# Fitting a nanobody to a charged, strand-rich surface

How does a binder grip a surface where hydrophobic side chains lie among both acidic and basic ones? It has to cover the greasy patches without stranding a charge or crowding like charges together. That is the problem at this largely β-stranded site on the Activator of Hsp90 ATPase homologue 1/2-like C-terminal domain-containing protein from Litoribrevibacter.

Target: MFSLNLERKLATNPALAFDAFTEPDLVIHWFAPGDMMVSDAILDFRRDGRFCVVRQEPTGDLCIVRGQYLEIVENEALRFSWQLGQGDRTSEVAISFSQVEQDKTLISLAHQGFVEQEHKDIHLQGWTGCLDKLQGLFEMKGRC

Starting nanobody: EVQLVESGGGLVQAGGSLRLSCVASGITIEDDALAWYRQPPGNERDWVATILDEKTNYADSVKGRFTVSRDNAKNTLYLQMNSLEPEDTATYYCWDLDDEIWGQGTLVTVSS

Predicted complex (target, then binder):
């Protein structure tokens, strides 16, 4: 089994960083890497609730991420299952949120349960692209 | 064997209402995430509305005018469309996100 780990400092407090993962209106802005866009995010945000995020390529093709919330500690931690597309093996994502400065939150993301290294590497690239967008959202806060 | 079949489309004047139905056969939709998409003439499919359990979500362009719902006993997804505008003209598709199955579409034309 293979896993990946990523860290990011977000220019925000833990509550808003947590909301970026759990509020559809925020998720829609960052949860697709590269030229992909989120077309729909529906989140039943509770323990054992399900979520679906529909991502769209410029060509119009759709890519669905789906999962189930396994653990929720408000503003501190999330754990959820992960399937990318139909027939994908289920993997697991764990995220922690820690205030590291008055205006900054450290996100630590661990994604585990990949059977093949190639799948882990693809997800590492995807998460990197998504988290770059997420970090950019908070650095652009307050622009008109 | 497995099908989603939309109905209820047609020609309607601006300001009018229509109710679309999507009847599933060969699968049960009860616990599925379900969506409506629409494809305007000459354009790509655009998301309209999604329902998952008790949660619904709508595109900004249709909020307050469209309502998605389902009747699990009839295995049917609905889209109630009110205050229709010419920009709502499109072929409307239902989509089962969990089984990744599309319907064949029903045409809605809104005249001014």
């Amino acid at each position: 089994m293979f896993s990946l780990n990523l860290e990011r400092k977000l220019a925000t407090n833990p509550a808003l960083a947590f909301d970026a993962f759990t509020e559809p209106d925020l998720v829609i802005h960052w949860f697709a890497p590269g030229d992909m866009m989120v077309s729909d995010a529906i989140l039943d945000f509770r323990r054992d609730g399900r979520f679906c995020v529909v991502r769209q390529e410029p060509t119009g093709d759709l890519c669905i991420v789906r999962g189930q919330y396994l653990e929720i500690v408000e503003n501190e931690a999330l754990r959820f299952s992960w399937q990318l597309g139909q027939g994908d093996r289920t993997s697991e994502v764990a995220i922690s949120f820690s205030q590291v400065e008055q205006d900054k939150t450290l996100i630590s993301l661990a994604h585990q349960g990949f059977v093949e290294q190639e799948h882990k590497d693809i997800h590492l690239q995807g998460w990197t692209g998504c988290l770059d967008k997420l970090q950019g959202l908070f650095e652009m806060k307050g622009r008109c | 064997e497995v099908q989603l079949v939309e109905s209820g489309g047609g020609l309607v004047q601006a300001g009018g209402s229509l109710r679309l139905s999507c009847v599933a056969s060969g699968i049960t939709i009860e616990d599925d995430a379900l969506a409506w998409y629409r494809q305007p003439p000459g354009n790509e499919r655009d998301w309209v509305a999604t329902i998952l359990d008790e949660k619904t979500n709508y595109a900004d362009s249709v909020k307050g005018r469209f309502t998605v719902s389902r009747d699990n006993a009839k295995n049917t997804l609905y889209l109630q469309m009110n205050s229709l505008e010419p920009e709502d003209t499109a072929t409307y598709y239902c989509w089962d996100l969990d089984d990744e199955i599309w319907g064949q579409g029903t045409l809605v034309t809104v005249s001014s």

All structures and binding outcomes here come from computation, not experiment. Each candidate alters the template, the best design so far. Numbering is sequential along each chain, not by an antibody scheme, and residues belong to the nanobody unless marked as the target's.

## 1. Position 52

Problem: What does phenylalanine in place of Leu52 do?

Solution: Computed binding goes down sharply. In CDR2, Leu52 nestles against target Ile42 and Arg50. The candidate has no reliable docking, so the ring may be too bulky there.

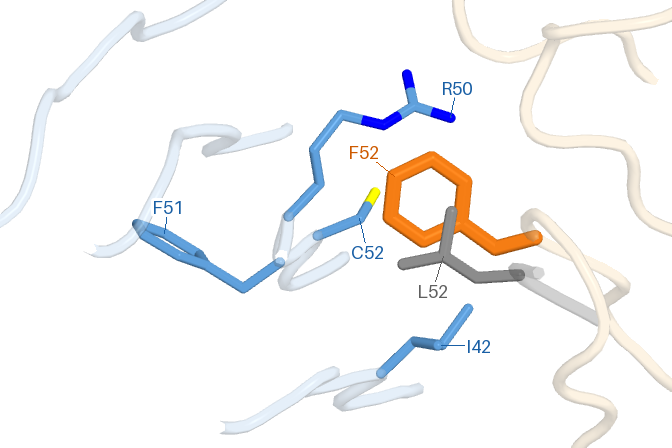
Phenylalanine (orange) in place of Leu52 (gray), with target Ile42, Arg50, Phe51 and Cys52 (blue). Dashes in these pictures mark polar contacts in a single prediction; only those that persist from model to model count as bonds in the text.

## 2. Positions 50 and 99

Problem: What about aspartate in place of Thr50 and valine in place of Asp99?

Solution: The predicted effect is strongly negative, with no convincing complex. Thr50 in CDR2 hydrogen-bonds to target Asp40, which aspartate would probably repel. Asp99 in CDR3 only grazes target Gln86, though its change may also contribute.

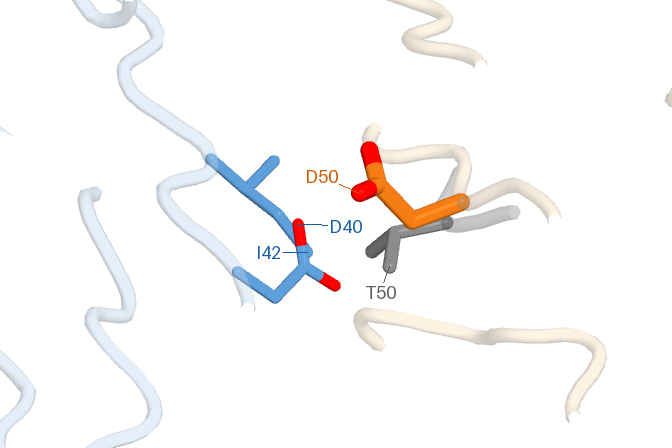
Aspartate in place of Thr50, beside target Asp40 and Ile42.

## 3. Positions 50, 57 and 99

Problem: How do valine in place of Thr50, aspartate in place of Asn57 and serine in place of Asp99 fare?

Solution: They are predicted to be very damaging, leaving the binding geometry uncertain. Thr50 and CDR2's Asn57 both hydrogen-bond to target Asp40, and neither replacement side chain ordinarily donates such a bond, a plausible cause.

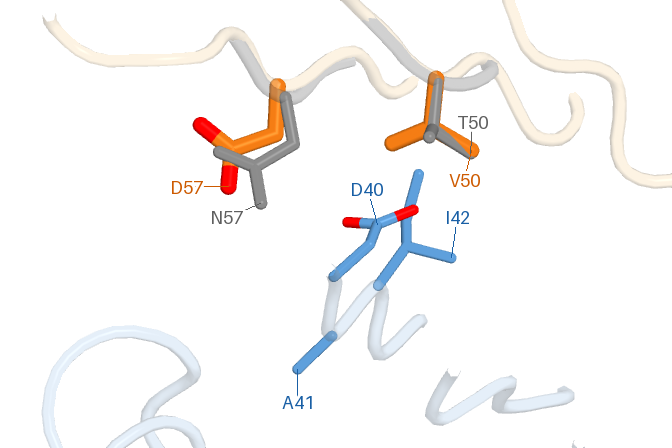
Aspartate in place of Asn57 and valine in place of Thr50, overlaid on the template's pose near target Asp40, Ala41 and Ile42.

## 4. Positions 32 and 99

Problem: What follows from glutamate in place of Asp32 and asparagine in place of Asp99?

Solution: Computed binding goes up, and this candidate becomes the template. Position 32 in CDR1 still only brushes target Arg50, while Asn99 gains a backbone hydrogen bond to target Gln86. That bond may help, but neither change is tested alone.

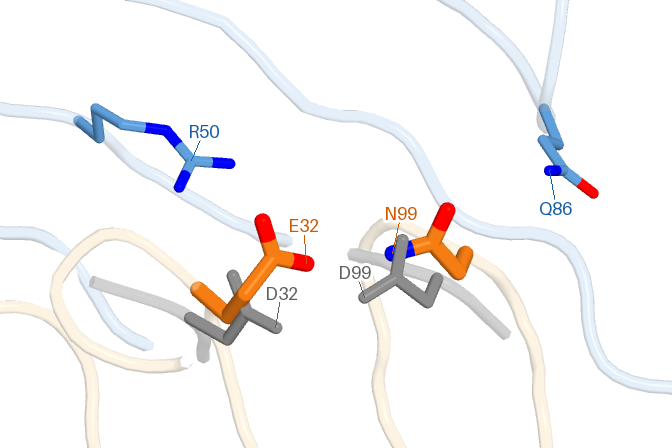
Asparagine in place of Asp99 and glutamate in place of Asp32, with target Arg50 and Gln86.

## 5. Position 29

Problem: What does valine in place of Ile29 do?

Solution: The predicted effect is positive, and the change is kept. Neither residue holds a lasting target contact from this CDR1 position. Elsewhere, Asp53 and Asn57 gain packing against target Asp44 and Ile42, while Trp47 loses its hydrogen bond to target Asp40 and Asp98 its salt bridge to target Arg66. These mixed shifts do not clearly explain the gain.

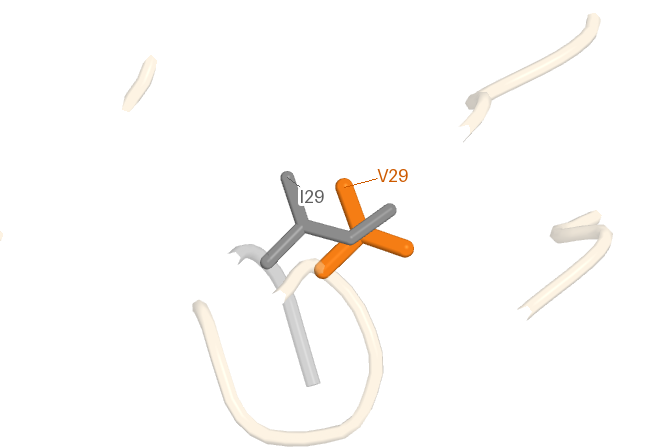
Valine in place of Ile29, with no target residue close enough to draw.

## 6. Position 57

Problem: How does aspartate in place of Asn57 fare alone?

Solution: Computed binding goes down. Hydrogen bonds to target Asp40 and the target Ala41 backbone disappear, as does packing against target Ile42. The new carboxylate sits near target Asp40, suggesting repulsion.

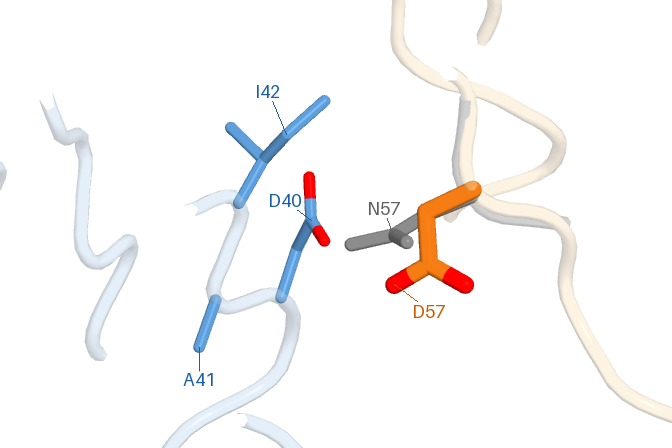
Aspartate in place of Asn57, with target Asp40, Ala41 and Ile42.

## 7. Positions 55 and 98

Problem: What about arginine in place of Lys55 and tyrosine in place of Asp98?

Solution: The pair is predicted to be highly damaging. Arg55 in CDR2 keeps lysine's packing against target Ile42 and Asp44. In CDR3, Tyr98 trades a salt bridge with target Arg50 for packing against target Arg50 and Arg66. The latter also loses its hydrogen bond with Leu97 and salt bridge with Glu100. These losses seemingly outweigh the gains, including a bridge from Asp53 to target Arg50.

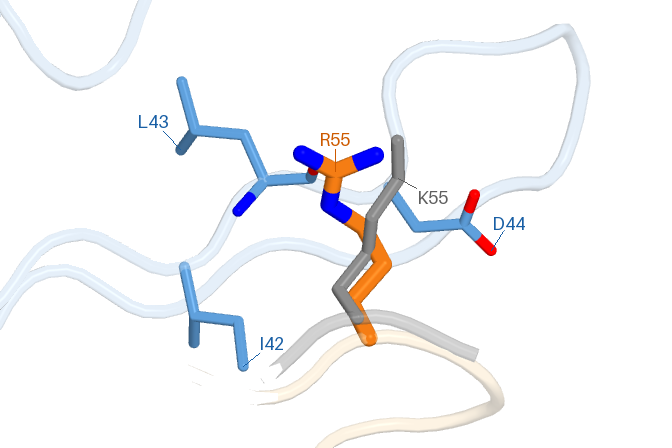
Arginine in place of Lys55, with target Ile42, Leu43 and Asp44.

## 8. Positions 32 and 100

Problem: What happens with tryptophan in place of Glu32 and isoleucine in place of Glu100?

Solution: Computed binding goes down steeply. Position 32 remains peripheral. Glu100 in CDR3 lies against target Ile64, pairs with target Arg66 and hydrogen-bonds to the target Gln86 backbone, whereas isoleucine merely skims that glutamine. Asp98 also loses its bridge to target Arg50, so lost charge pairing is a likely cause.

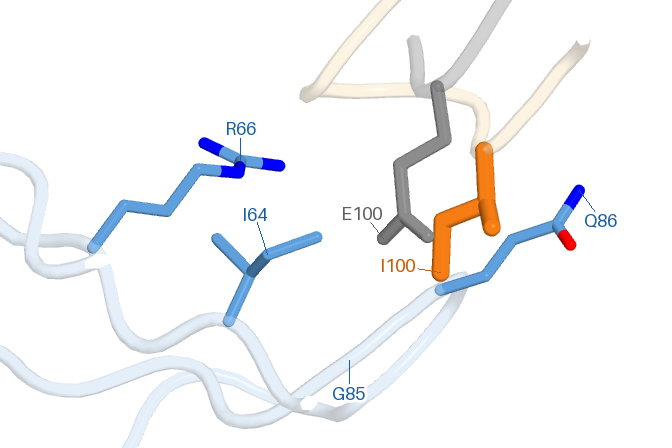
Isoleucine in place of Glu100, with target Ile64, Arg66 and Gln86.

## 9. Position 50

Problem: What does arginine in place of Thr50 do?

Solution: The predicted effect is strongly negative, and no dependable complex emerges. Although arginine complements target Asp40 in charge, it probably cannot fit where threonine meets that residue and target Ile42.

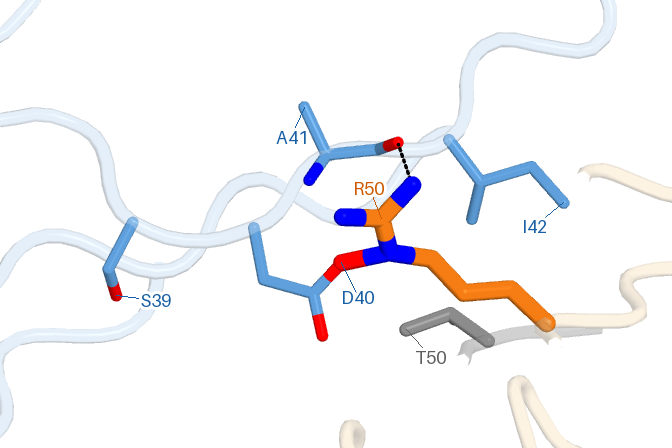
Arginine in place of Thr50, with target Ser39 through Ile42.

## 10. Position 56

Problem: How does serine in place of Thr56 fare?

Solution: It is predicted to be tolerated, with binding about level, and the template keeps threonine. Both residues only graze target Ile42 from CDR2, so the methyl group appears to matter little.

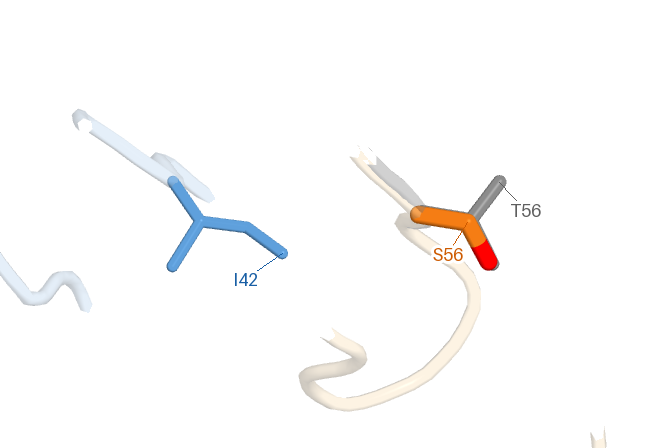
Serine in place of Thr56, near target Ile42.

## 11. Position 52

Problem: What about serine in place of Leu52?

Solution: Computed binding goes far down, and the nanobody cannot be placed reliably. Small, polar serine presumably cannot reproduce leucine's packing against target Ile42, Arg50 and Phe51.

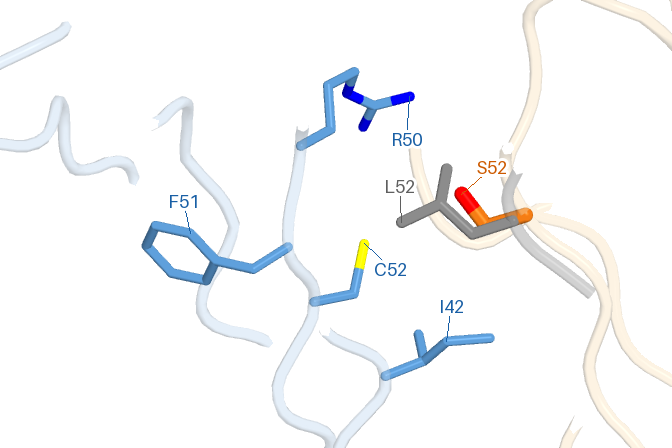
Serine in place of Leu52, overlaid on the template's pose with target Ile42, Arg50 and Phe51.

## 12. Positions 33 and 98

Problem: What follows from leucine in place of Ala33 and asparagine in place of Asp98?

Solution: Together they are predicted to be severely damaging, with no trustworthy docking. Ala33 in CDR1 lightly touches target Arg50 and Cys52. Leucine might crowd them, or neutral asparagine might hurt by removing the salt bridge to target Arg50.

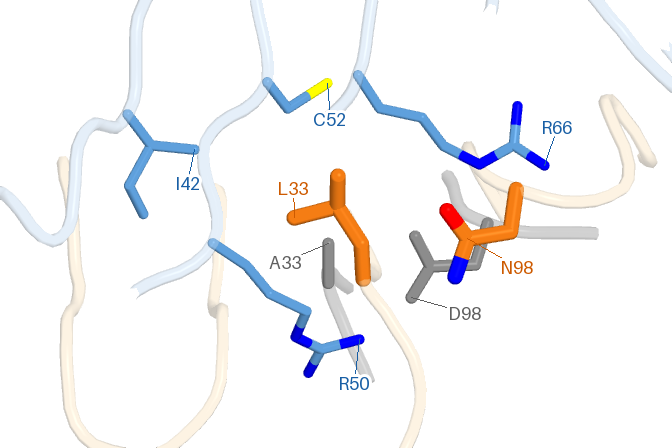
Asparagine in place of Asp98 and leucine in place of Ala33, with target Arg50, Cys52 and Arg66.

## 13. Positions 53, 55 and 57

Problem: How do alanine in place of Asp53, arginine in place of Lys55 and arginine in place of Asn57 fare?

Solution: They are predicted to be advantageous, and all enter the template. Ala53 gives up a salt bridge to target Arg46 but removes a like charge beside target Asp44, which now pairs with Arg55. Arg57 keeps the contacts with target Ala41 and Ile42, reaches target Pro24, and forms salt bridges with target Asp25 and Asp40. Trp47 regains its hydrogen bond to the latter. A more positive CDR2 appears to suit this acidic patch, though no single change can take the credit.

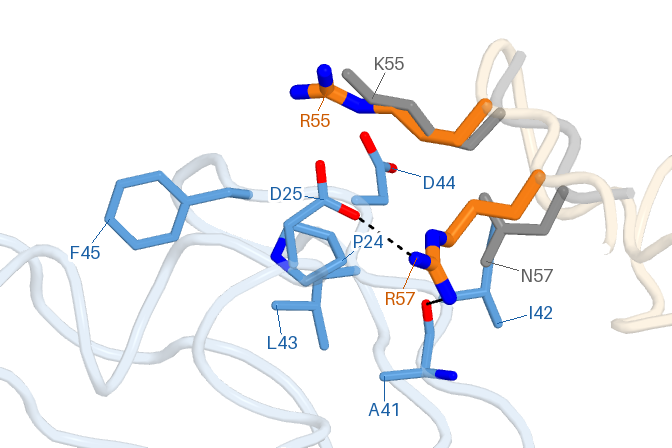
Arginines in place of Asn57 and Lys55, with target Pro24, Asp25, Ile42 and Asp44.

## 14. Positions 32, 53 and 57

Problem: What happens with glutamine in place of Glu32 and glycines in place of Ala53 and Arg57?

Solution: Computed binding goes down sharply. Gln32 and Gly53 make no stable target contact, and Gly57 loses arginine's salt bridges and hydrogen bond. Tyr37 gains a hydrogen bond to target Ser39, apparently too little compensation. The glycines may also loosen CDR2.

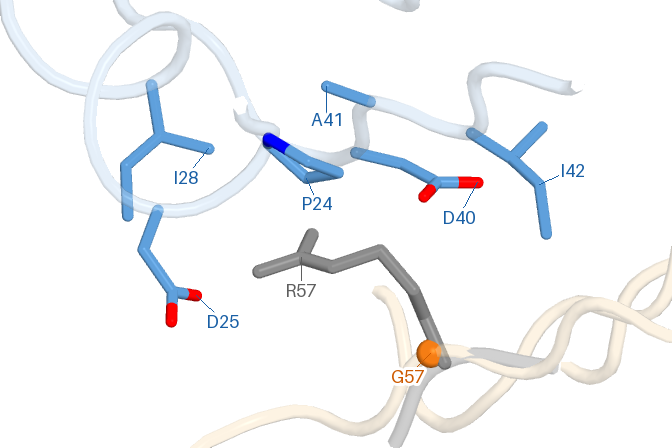
Glycine in place of Arg57, with target Pro24, Asp25, Asp40 and Ile42.

## 15. Positions 50 and 57

Problem: What about lysines in place of Thr50 and Arg57?

Solution: The predicted effect is strongly negative, with no well-defined complex. Lysine may be too long for position 50, and at 57 it may not span target Asp25 and Asp40 as arginine's broad guanidinium group does.

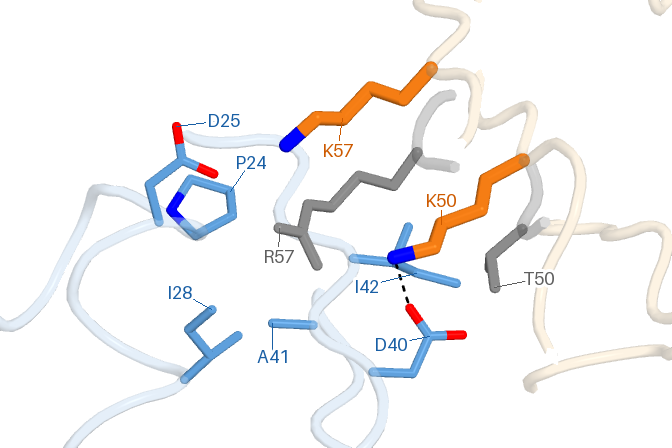
Lysines in place of Arg57 and Thr50, with target Asp25, Asp40 and Ile42.

## What does this target want?

Candidate 13 is best overall, with a confidently modelled interface and far better predicted binding than the start. It carries Val29, Glu32, Ala53, Arg55, Arg57 and Asn99.

Final nanobody: EVQLVESGGGLVQAGGSLRLSCVASGITVEDEALAWYRQPPGNERDWVATILAERTRYADSVKGRFTVSRDNAKNTLYLQMNSLEPEDTATYYCWDLDNEIWGQGTLVTVSS

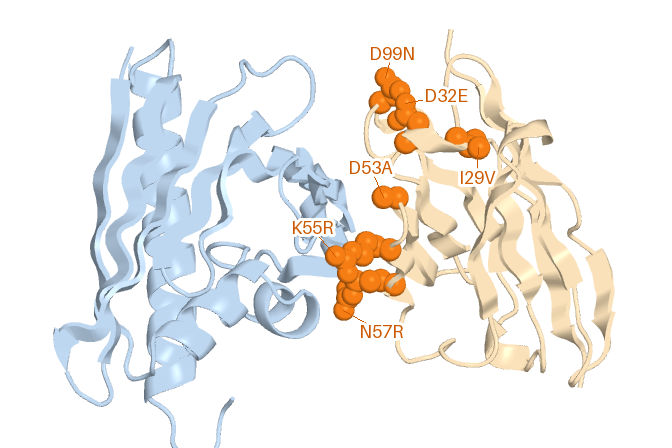
The final complex, with the target pale blue, the nanobody pale orange and changed side chains as orange spheres.

The predictions favor matching charge patch by patch. Arginines at 55 and 57, alongside a neutral residue at 53, suit target Asp25, Asp40 and Asp44. Carboxylates at 98 and 100 suit target Arg50 and Arg66.

They also favor a small hydrogen-bond donor at 50 and a medium aliphatic side chain at 52. Trp95, Leu97, Tyr37 and Trp102 cover the hydrophobic patch of target Cys52, Val54, Leu62 and Ile64, although no candidate varies them.

The computed results argue against charged residues at 50, aromatic or small polar residues at 52, and an acid at 57. On the evidence of combined changes, they also discourage glycine at 57 and removing the acids at 98 or 100.